How can a small helical protein grip a site made mostly of β-strands, where short side chains and exposed backbone lie near a group of positively charged arginines? That is the problem posed by FlhE, a flagellar protein from Chromohalobacter. The starting minibinder meets it with two helices joined by a loop. Every structure and binding outcome here is a computed prediction, with no laboratory measurement behind it.

Target sequence: MAPFAKAVEAGSWAVTLPRGPLLTTPGRDERTAPLRPPEAHTVGDGHITRVSWRYVTKRPSDVRAWLCHPRRCVELATRRGGTRALQGLSAQGPFVLRFRRAASRNAPRAGVRIEDLQLIVNYR

Starting binder: MTKEEARAKLEYYSLLLDILQDAFQEYQKEAGKRGGKPTEADKKVQRIFAVTWSSLMDEYEEIEAQL

Predicted structure:
């Protein structure tokens, strides 16, 4: 039985990848390494309440992104946002972000670098 | 509000989120150097960041939904 006062979050962890995957081939998925809490013992058996993300590309680019926990993936519709779709899953992750550059007739030949990738996991 | 006003507010909240995240990651790095069990001060910082971040994200998402 959950305690009455457990509607509030107990903590958060954050990671940043200043330089993420390079997307060269349209339609081909590129992934981060698994992202884990810097201090796993602090997170313990915490459960996700919200996961927030942000990433940047230096040029406007048609990029699709997914946030994957071992139990399920969620498509990220925006370059910054949050989701409760992973609520209740282990806050230890690990998480993998997966990116795909859209196939387009006007796609630049140069690769698209995912930059300043940030993930914040709120848990209780 | 107008769509222009909503976009301006999203930029404002994005700045706050970036500042707060940068501060928290700096804290995380310094706390990691100390190691060991979280102190009572560490637990307070964790709670303050989690609550504040969640509140700002709620506002951000609410404004974004108007676009």
């Amino acid at each position: 039985m959950a305690p009455f006062a457990k509607a509030v979050e107990a903590g958060s962890w954050a990671v940043t990848l200043p330089r993420g995957p390079l997307l060269t081939t349209p339609g081909r998925d590129e992934r981060t390494a698994p992202l884990r809490p810097p201090e796993a013992h602090t997170v313990g058996d915490g459960h996700i309440t919200r996961v927030s993300w942000r990433y940047v590309t230096k040029r406007p680019s048609d990029v699709r992104a997914w946030l994957c926990h071992p139990r399920r993936c969620v498509e990220l519709a925006t370059r910054r946002g949050g989701t409760r779709a992973l609520q209740g899953l282990s806050a230890q992750g690990p998480f993998v972000l997966r990116f795909r550059r859209a196939a387009s007739r006007n796609a630049p030949r140069a690769g698209v670098r995912i930059e300043d990738l940030q993930l914040i996991v709120n848990y209780r | 509000m107008t769509k222009e006003e909503a976009r301006a507010k999203l930029e404002y909240y994005s700045l706050l989120l970036d500042i707060l995240q940068d501060a928290f990651q700096e804290y995380q790095k310094e706390a990691g150097k100390r190691g060991g069990k979280p102190t009572e001060a560490d637990k307070k910082v964790q709670r303050i960041f989690a609550v504040t971040w969640s509140s700002l994200m709620d506002e951000y998402e609410e404004i974004e939904a108007q676009l």

Each candidate makes substitutions in the running best binder and is compared with it.

## Candidate 1: L17F

Q: Could you tell me whether L17F improves predicted affinity?

A: No, predicted affinity is about steady. In helix 1, leucine packs against target R80, and phenylalanine does the same. Binder M57 also picks up target G82, but the larger ring brings no evident advantage. The starting design remains the running best.

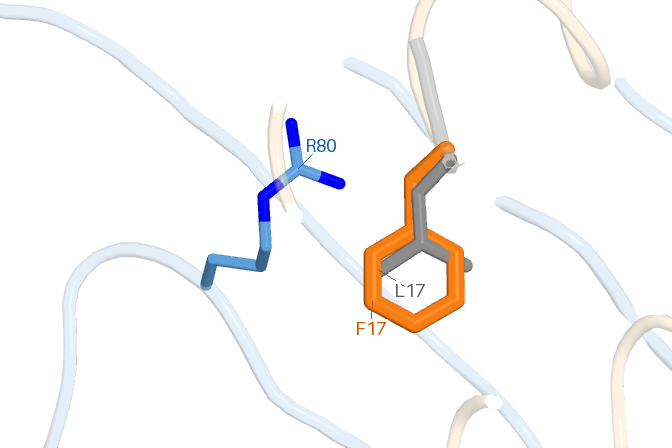
L17F beside target R80, with the old side chain gray, the new one orange and target residues blue. The close-ups each come from a single predicted structure, whose polar contacts are dashed; some don't hold up in repeat predictions, and the text doesn't count them.

## Candidate 2: Q21Y/A50R

Q: Is Q21Y/A50R expected to enhance or reduce affinity?

A: It is expected to do neither. In helix 1, Y21 keeps glutamine's packing on target Q118 and I120, reaches A14, and hydrogen-bonds to T16 and the V15 backbone. In helix 2, R50 lies against target A10, giving up alanine's packing on G11 and backbone hydrogen bond to N122. Binder M57 and E61 also lose touch with the target's R50. Gains and losses may cancel, and neither substitution is kept.

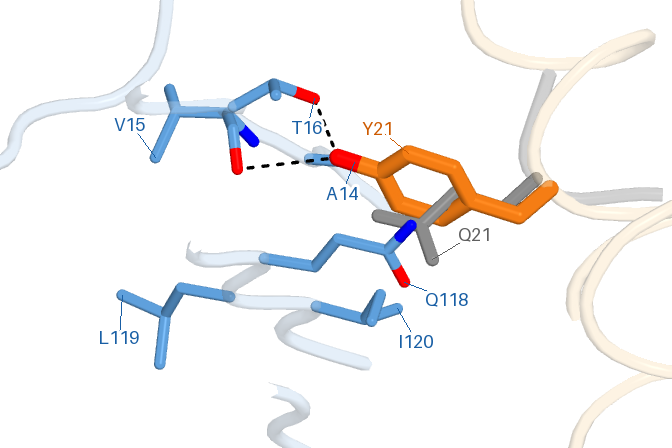
Q21Y with target A14, V15, T16, Q118 and I120.

## Candidate 3: Q25L

Q: Does Q25L make this a weaker binder in the prediction?

A: Not weaker, just about equivalent. Position 25 in helix 1 trades a hydrogen bond to target T16 for broader packing along A14, V15 and T16. Binder Q28 shifts toward target H41, while binder G36 and Q46 lose hydrogen bonds. The rearrangement seems to be an even exchange, so Q25 stays.

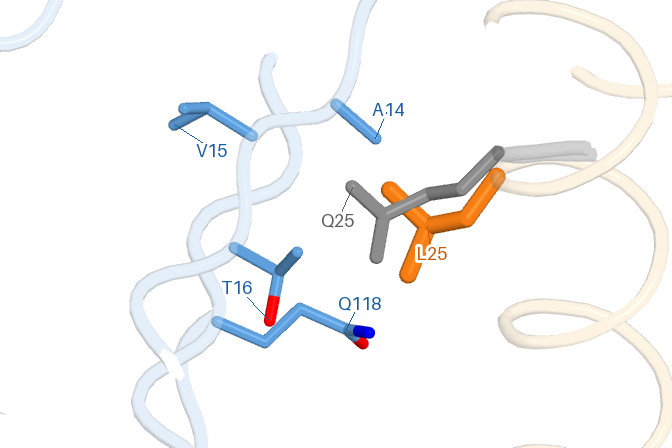
Q25L with target A14, V15, T16 and Q118.

## Candidate 4: G32S/E61M

Q: Would you say G32S/E61M improves modelled affinity?

A: No, modelled affinity holds about level. G32 in helix 1 only grazes target E39, whereas serine hydrogen-bonds to it. In helix 2, M61 still rests on target G82 but cannot form glutamate's salt bridge with R50. Either the changes offset each other or both matter little. Neither is carried forward.

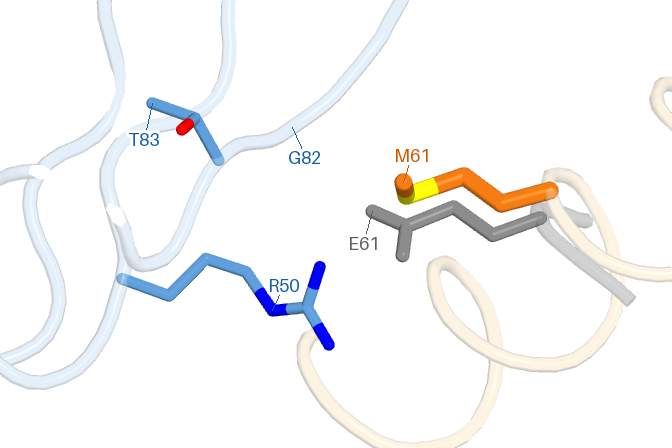
E61M with target R50, G82 and T83.

## Candidate 5: E61R/E64R

Q: Should we expect E61R/E64R to be affinity-enhancing or affinity-reducing?

A: It is expected to be strongly reducing. Before the change, E61 pairs with target R50, and E64, further along helix 2, brushes target T78 and R80. Afterward, the model cannot place the binder with confidence. Turning two acids positive beside target arginines plausibly causes repulsion, though neither can be blamed alone. Both glutamates stay.

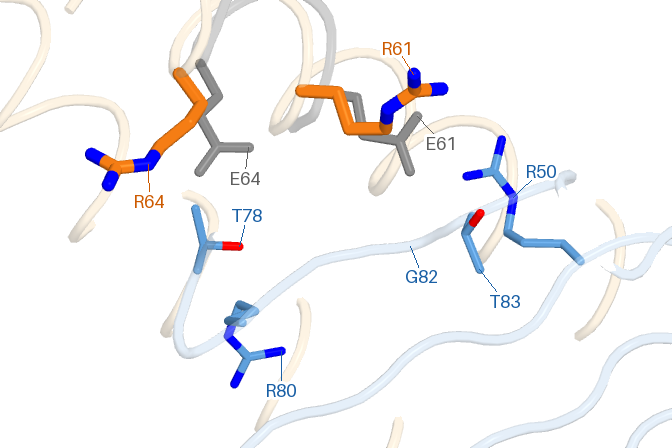
E61R/E64R with target R50, T78, R80 and G82.

## Candidate 6: Q21L

Q: I wonder, does Q21L weaken predicted binding?

A: No, predicted binding is stronger, in fact. Leucine packs on target Q118 and I120 as glutamine does, but without a polar amide to bury against the greasy isoleucine, which may explain the gain. Along helix 1, binder S14 and D18 gain hydrogen bonds to target R80 and Q118 respectively, and binder Q25 packs on T16, although binder Q28 leaves target P38. This becomes the running best.

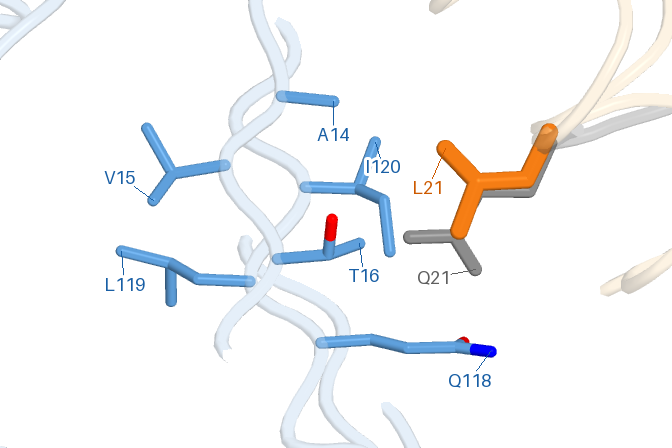
Q21L with target A14, T16, Q118 and I120.

## Candidate 7: D18Y/W53Y

Q: Can you tell me whether D18Y/W53Y improves computed affinity?

A: No, computed affinity drops sharply. D18 in helix 1 normally forms salt bridges with target R54 and R80 and a hydrogen bond to Q118. W53 in helix 2 covers target S52 and I120 and hydrogen-bonds to that serine. With both tyrosines, no reliable bound arrangement emerges. Crowding at 18 or a poorer fit at 53 could be responsible, and the pair is discarded.

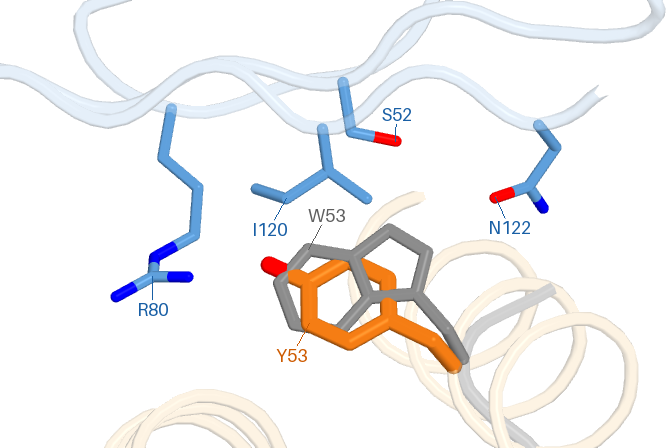
W53Y with target S52, R80, I120 and N122.

## Candidate 8: K3R

Q: Is K3R expected to raise or lower affinity?

A: Neither is expected. Near the start of helix 1, lysine makes no lasting contact with the target, and nor does arginine. Swapping like charges away from the interface gives little reason for change. K3 stays.

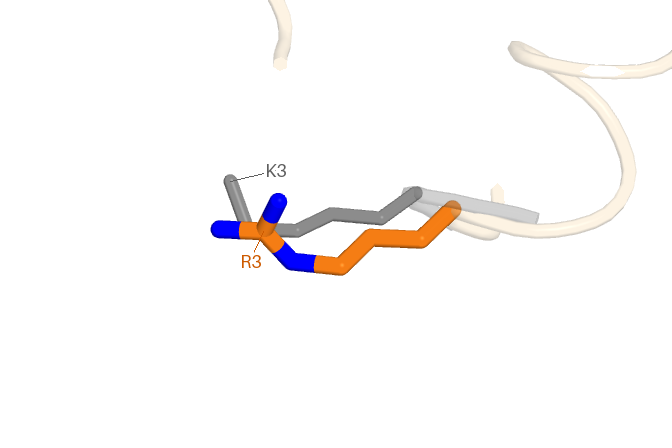
K3R, with no target residue near enough to be drawn.

## Candidate 9: D58G/E61R

Q: Might D58G/E61R make this a weaker binder in the model?

A: Yes, it is modelled as a weaker binder. Glycine removes D58's salt bridges with target R50 and R84, and may also loosen helix 2. R61 preserves glutamate's hydrogen bond to the target G82 backbone but brings positive charge close to target R50. Both changes plausibly spoil the charge match, so the running best stands.

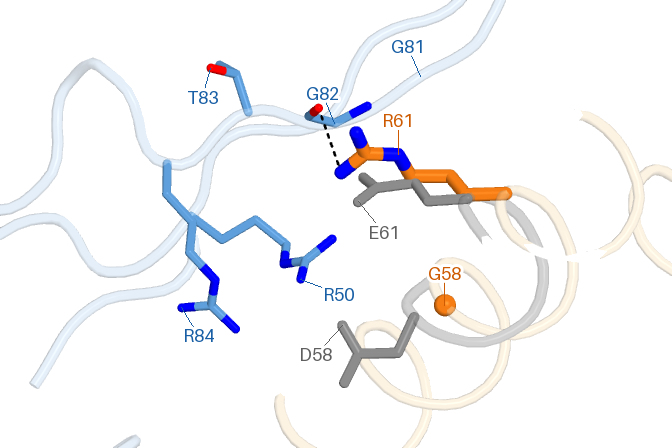
D58G/E61R with target R50, G82 and R84.

## Candidate 10: D18Q

Q: Please tell me, does D18Q improve predicted affinity?

A: No, it is predicted to stay much the same. Glutamine keeps the hydrogen bond to target Q118 while losing the salt bridges with R54 and R80. Those ion pairs therefore look dispensable, perhaps because water competes for them. With nothing gained, D18 stays.

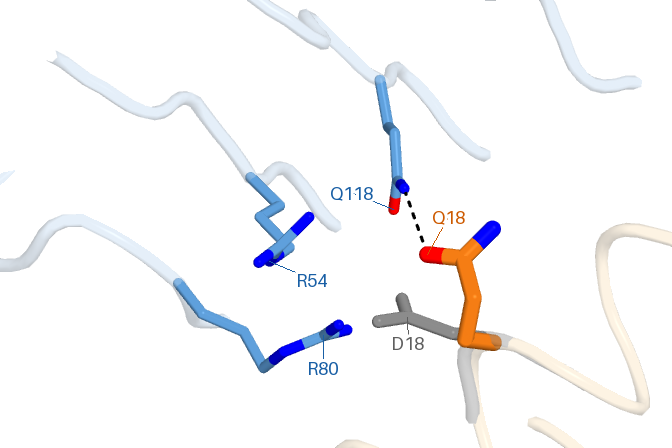
D18Q with target R54, R80 and Q118.

## Candidate 11: L21N/Q28I

Q: Is L21N/Q28I expected to enhance affinity or reduce it?

A: It is expected to reduce it. N21 hydrogen-bonds to target Q118 but abandons leucine's packing on Q118 and I120. Isoleucine cannot make Q28's hydrogen bond to the target A14 backbone and finds no steady partner. Binder F24 also loses target S12 and W13, suggesting that helix 1 sits less snugly. The two effects cannot be separated, and neither substitution is kept.

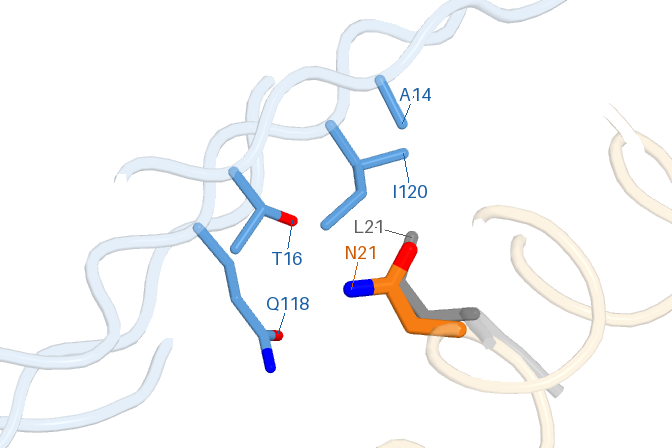
L21N with target A14, T16, Q118 and I120.

## Candidate 12: Y60E

Q: I was wondering whether Y60E weakens predicted binding.

A: Yes, the prediction is a weaker binder. Tyrosine in helix 2 lies against target R80, and glutamate replaces that packing with a salt bridge. Binder D18, Q25 and S54 lose contacts too. An aromatic face seems to serve this arginine better than an opposite charge does, so Y60 stays.

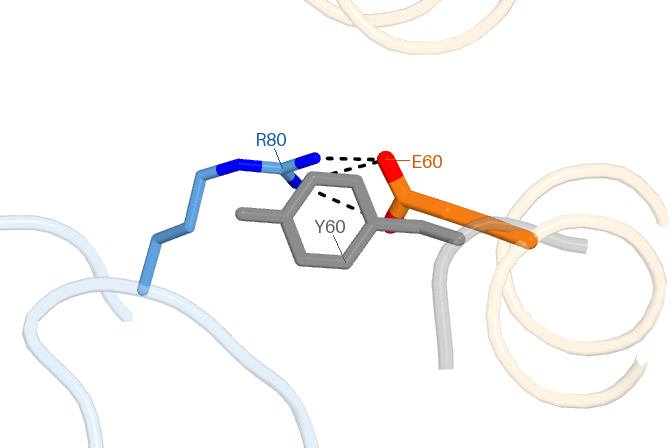
Y60E with target R80.

## Candidate 13: F49D

Q: Could you say whether F49D improves modelled affinity?

A: No, modelled affinity drops. From helix 2, phenylalanine covers target S12 and I120, while aspartate holds on to neither. A short, charged side chain probably leaves this hydrophobic spot unfilled. F49 is retained.

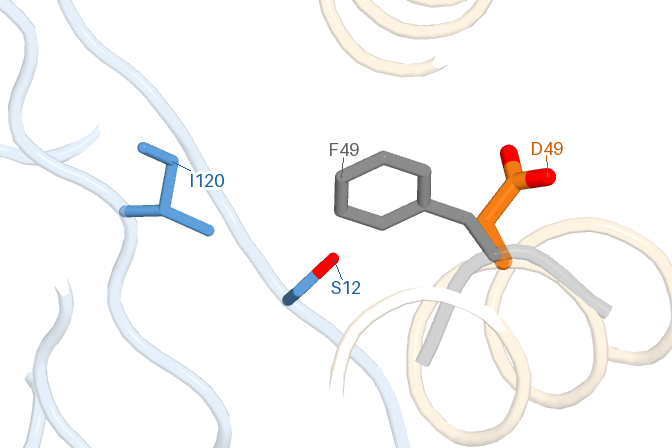
F49D with target S12 and I120.

## Candidate 14: Q46R/S54D

Q: Is Q46R/S54D expected to be affinity-enhancing or affinity-reducing?

A: It is expected to be enhancing. In helix 2, R46 exchanges glutamine's hydrogen bond to the target S12 backbone for packing on T42, which the binder's loop residue P38 releases. D54 keeps serine's hydrogen bond to target N122 and engages target R50 through a salt bridge in place of a backbone hydrogen bond. The added charge pairing is a plausible cause, but neither substitution is tested alone. Both join Q21L in the running best.

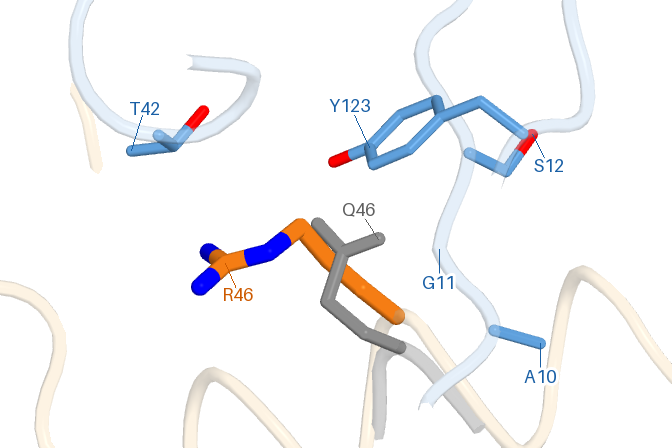
Q46R with target A10, G11, S12, T42 and Y123.

## Candidate 15: M57Y

Q: Would M57Y make this a weaker binder, as computed?

A: Yes, it is computed to be far weaker. Methionine in helix 2 rests on target G81. Tyrosine also packs on target S52 and R80, and hydrogen-bonds to R80 and the backbone of target W53 and G81, while binder Q25 loses target A14. These contacts do not explain so large a fall, although the rigid ring may strain the fit. M57 stays.

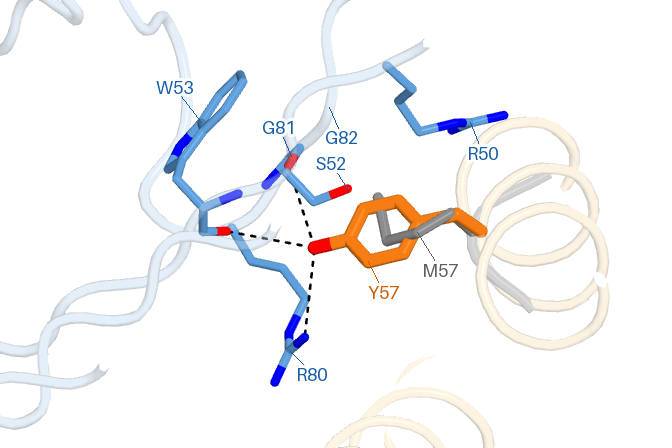
M57Y with target S52, W53, R80 and G81.

## Candidate 16: E64T

Q: Might you tell me whether E64T improves predicted affinity?

A: No, predicted affinity is essentially steady. Glutamate only skims target T78 and R80, and threonine has no persistent contact. Binder P38 regains target T42, without evident benefit. This edge position seems to contribute little, and E64 stays.

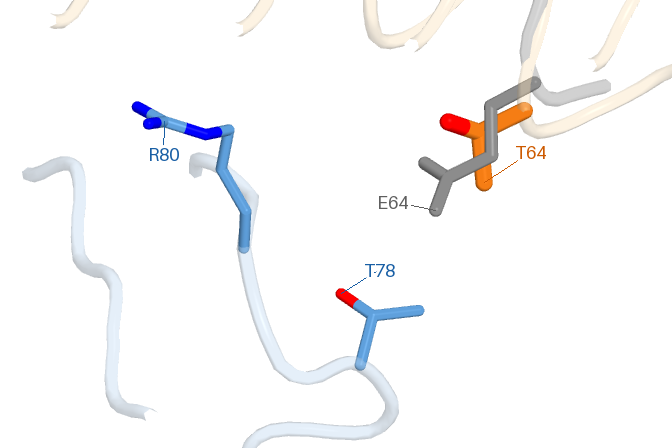
E64T with target T78 and R80.

## What this target wants

The best design overall is candidate 14, which carries Q21L/Q46R/S54D. It has a confidently modelled interface and is predicted to bind better than the start.

Final binder: MTKEEARAKLEYYSLLLDILLDAFQEYQKEAGKRGGKPTEADKKVRRIFAVTWDSLMDEYEEIEAQL

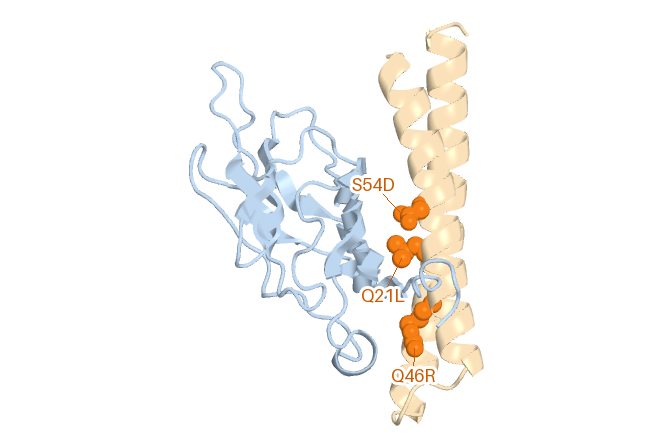
The final complex, with the target pale blue, the binder pale orange and the side chains that differ from the start as orange spheres.

The predictions favor a hydrophobic center, with binder L21, F49 and W53 around target I120 and binder F24 along target S12 to A14. Leucine at 21 and phenylalanine at 49 have the most direct support. Binder Q28 adds a hydrogen bond to the exposed target backbone.

The target's arginines call for different partners. The favored design sets binder D54, D58 and E61 around target R50, and packs binder L17 and Y60 against target R80, where the ring at 60 does better than an acid. Binder R46, which arrives together with D54, rests on target T42. Flexible methionine suits position 57, next to target G81.

The predictions argue against charge at 49, tyrosine at 57, and combinations that strip acids from helix 2 while placing arginine near target R50. The pairs D18Y/W53Y and L21N/Q28I are also best avoided. Positions 3, 17, 18, 25 and 64 tolerate the single substitutions tried, and extra contacts alone are no promise of better predicted binding.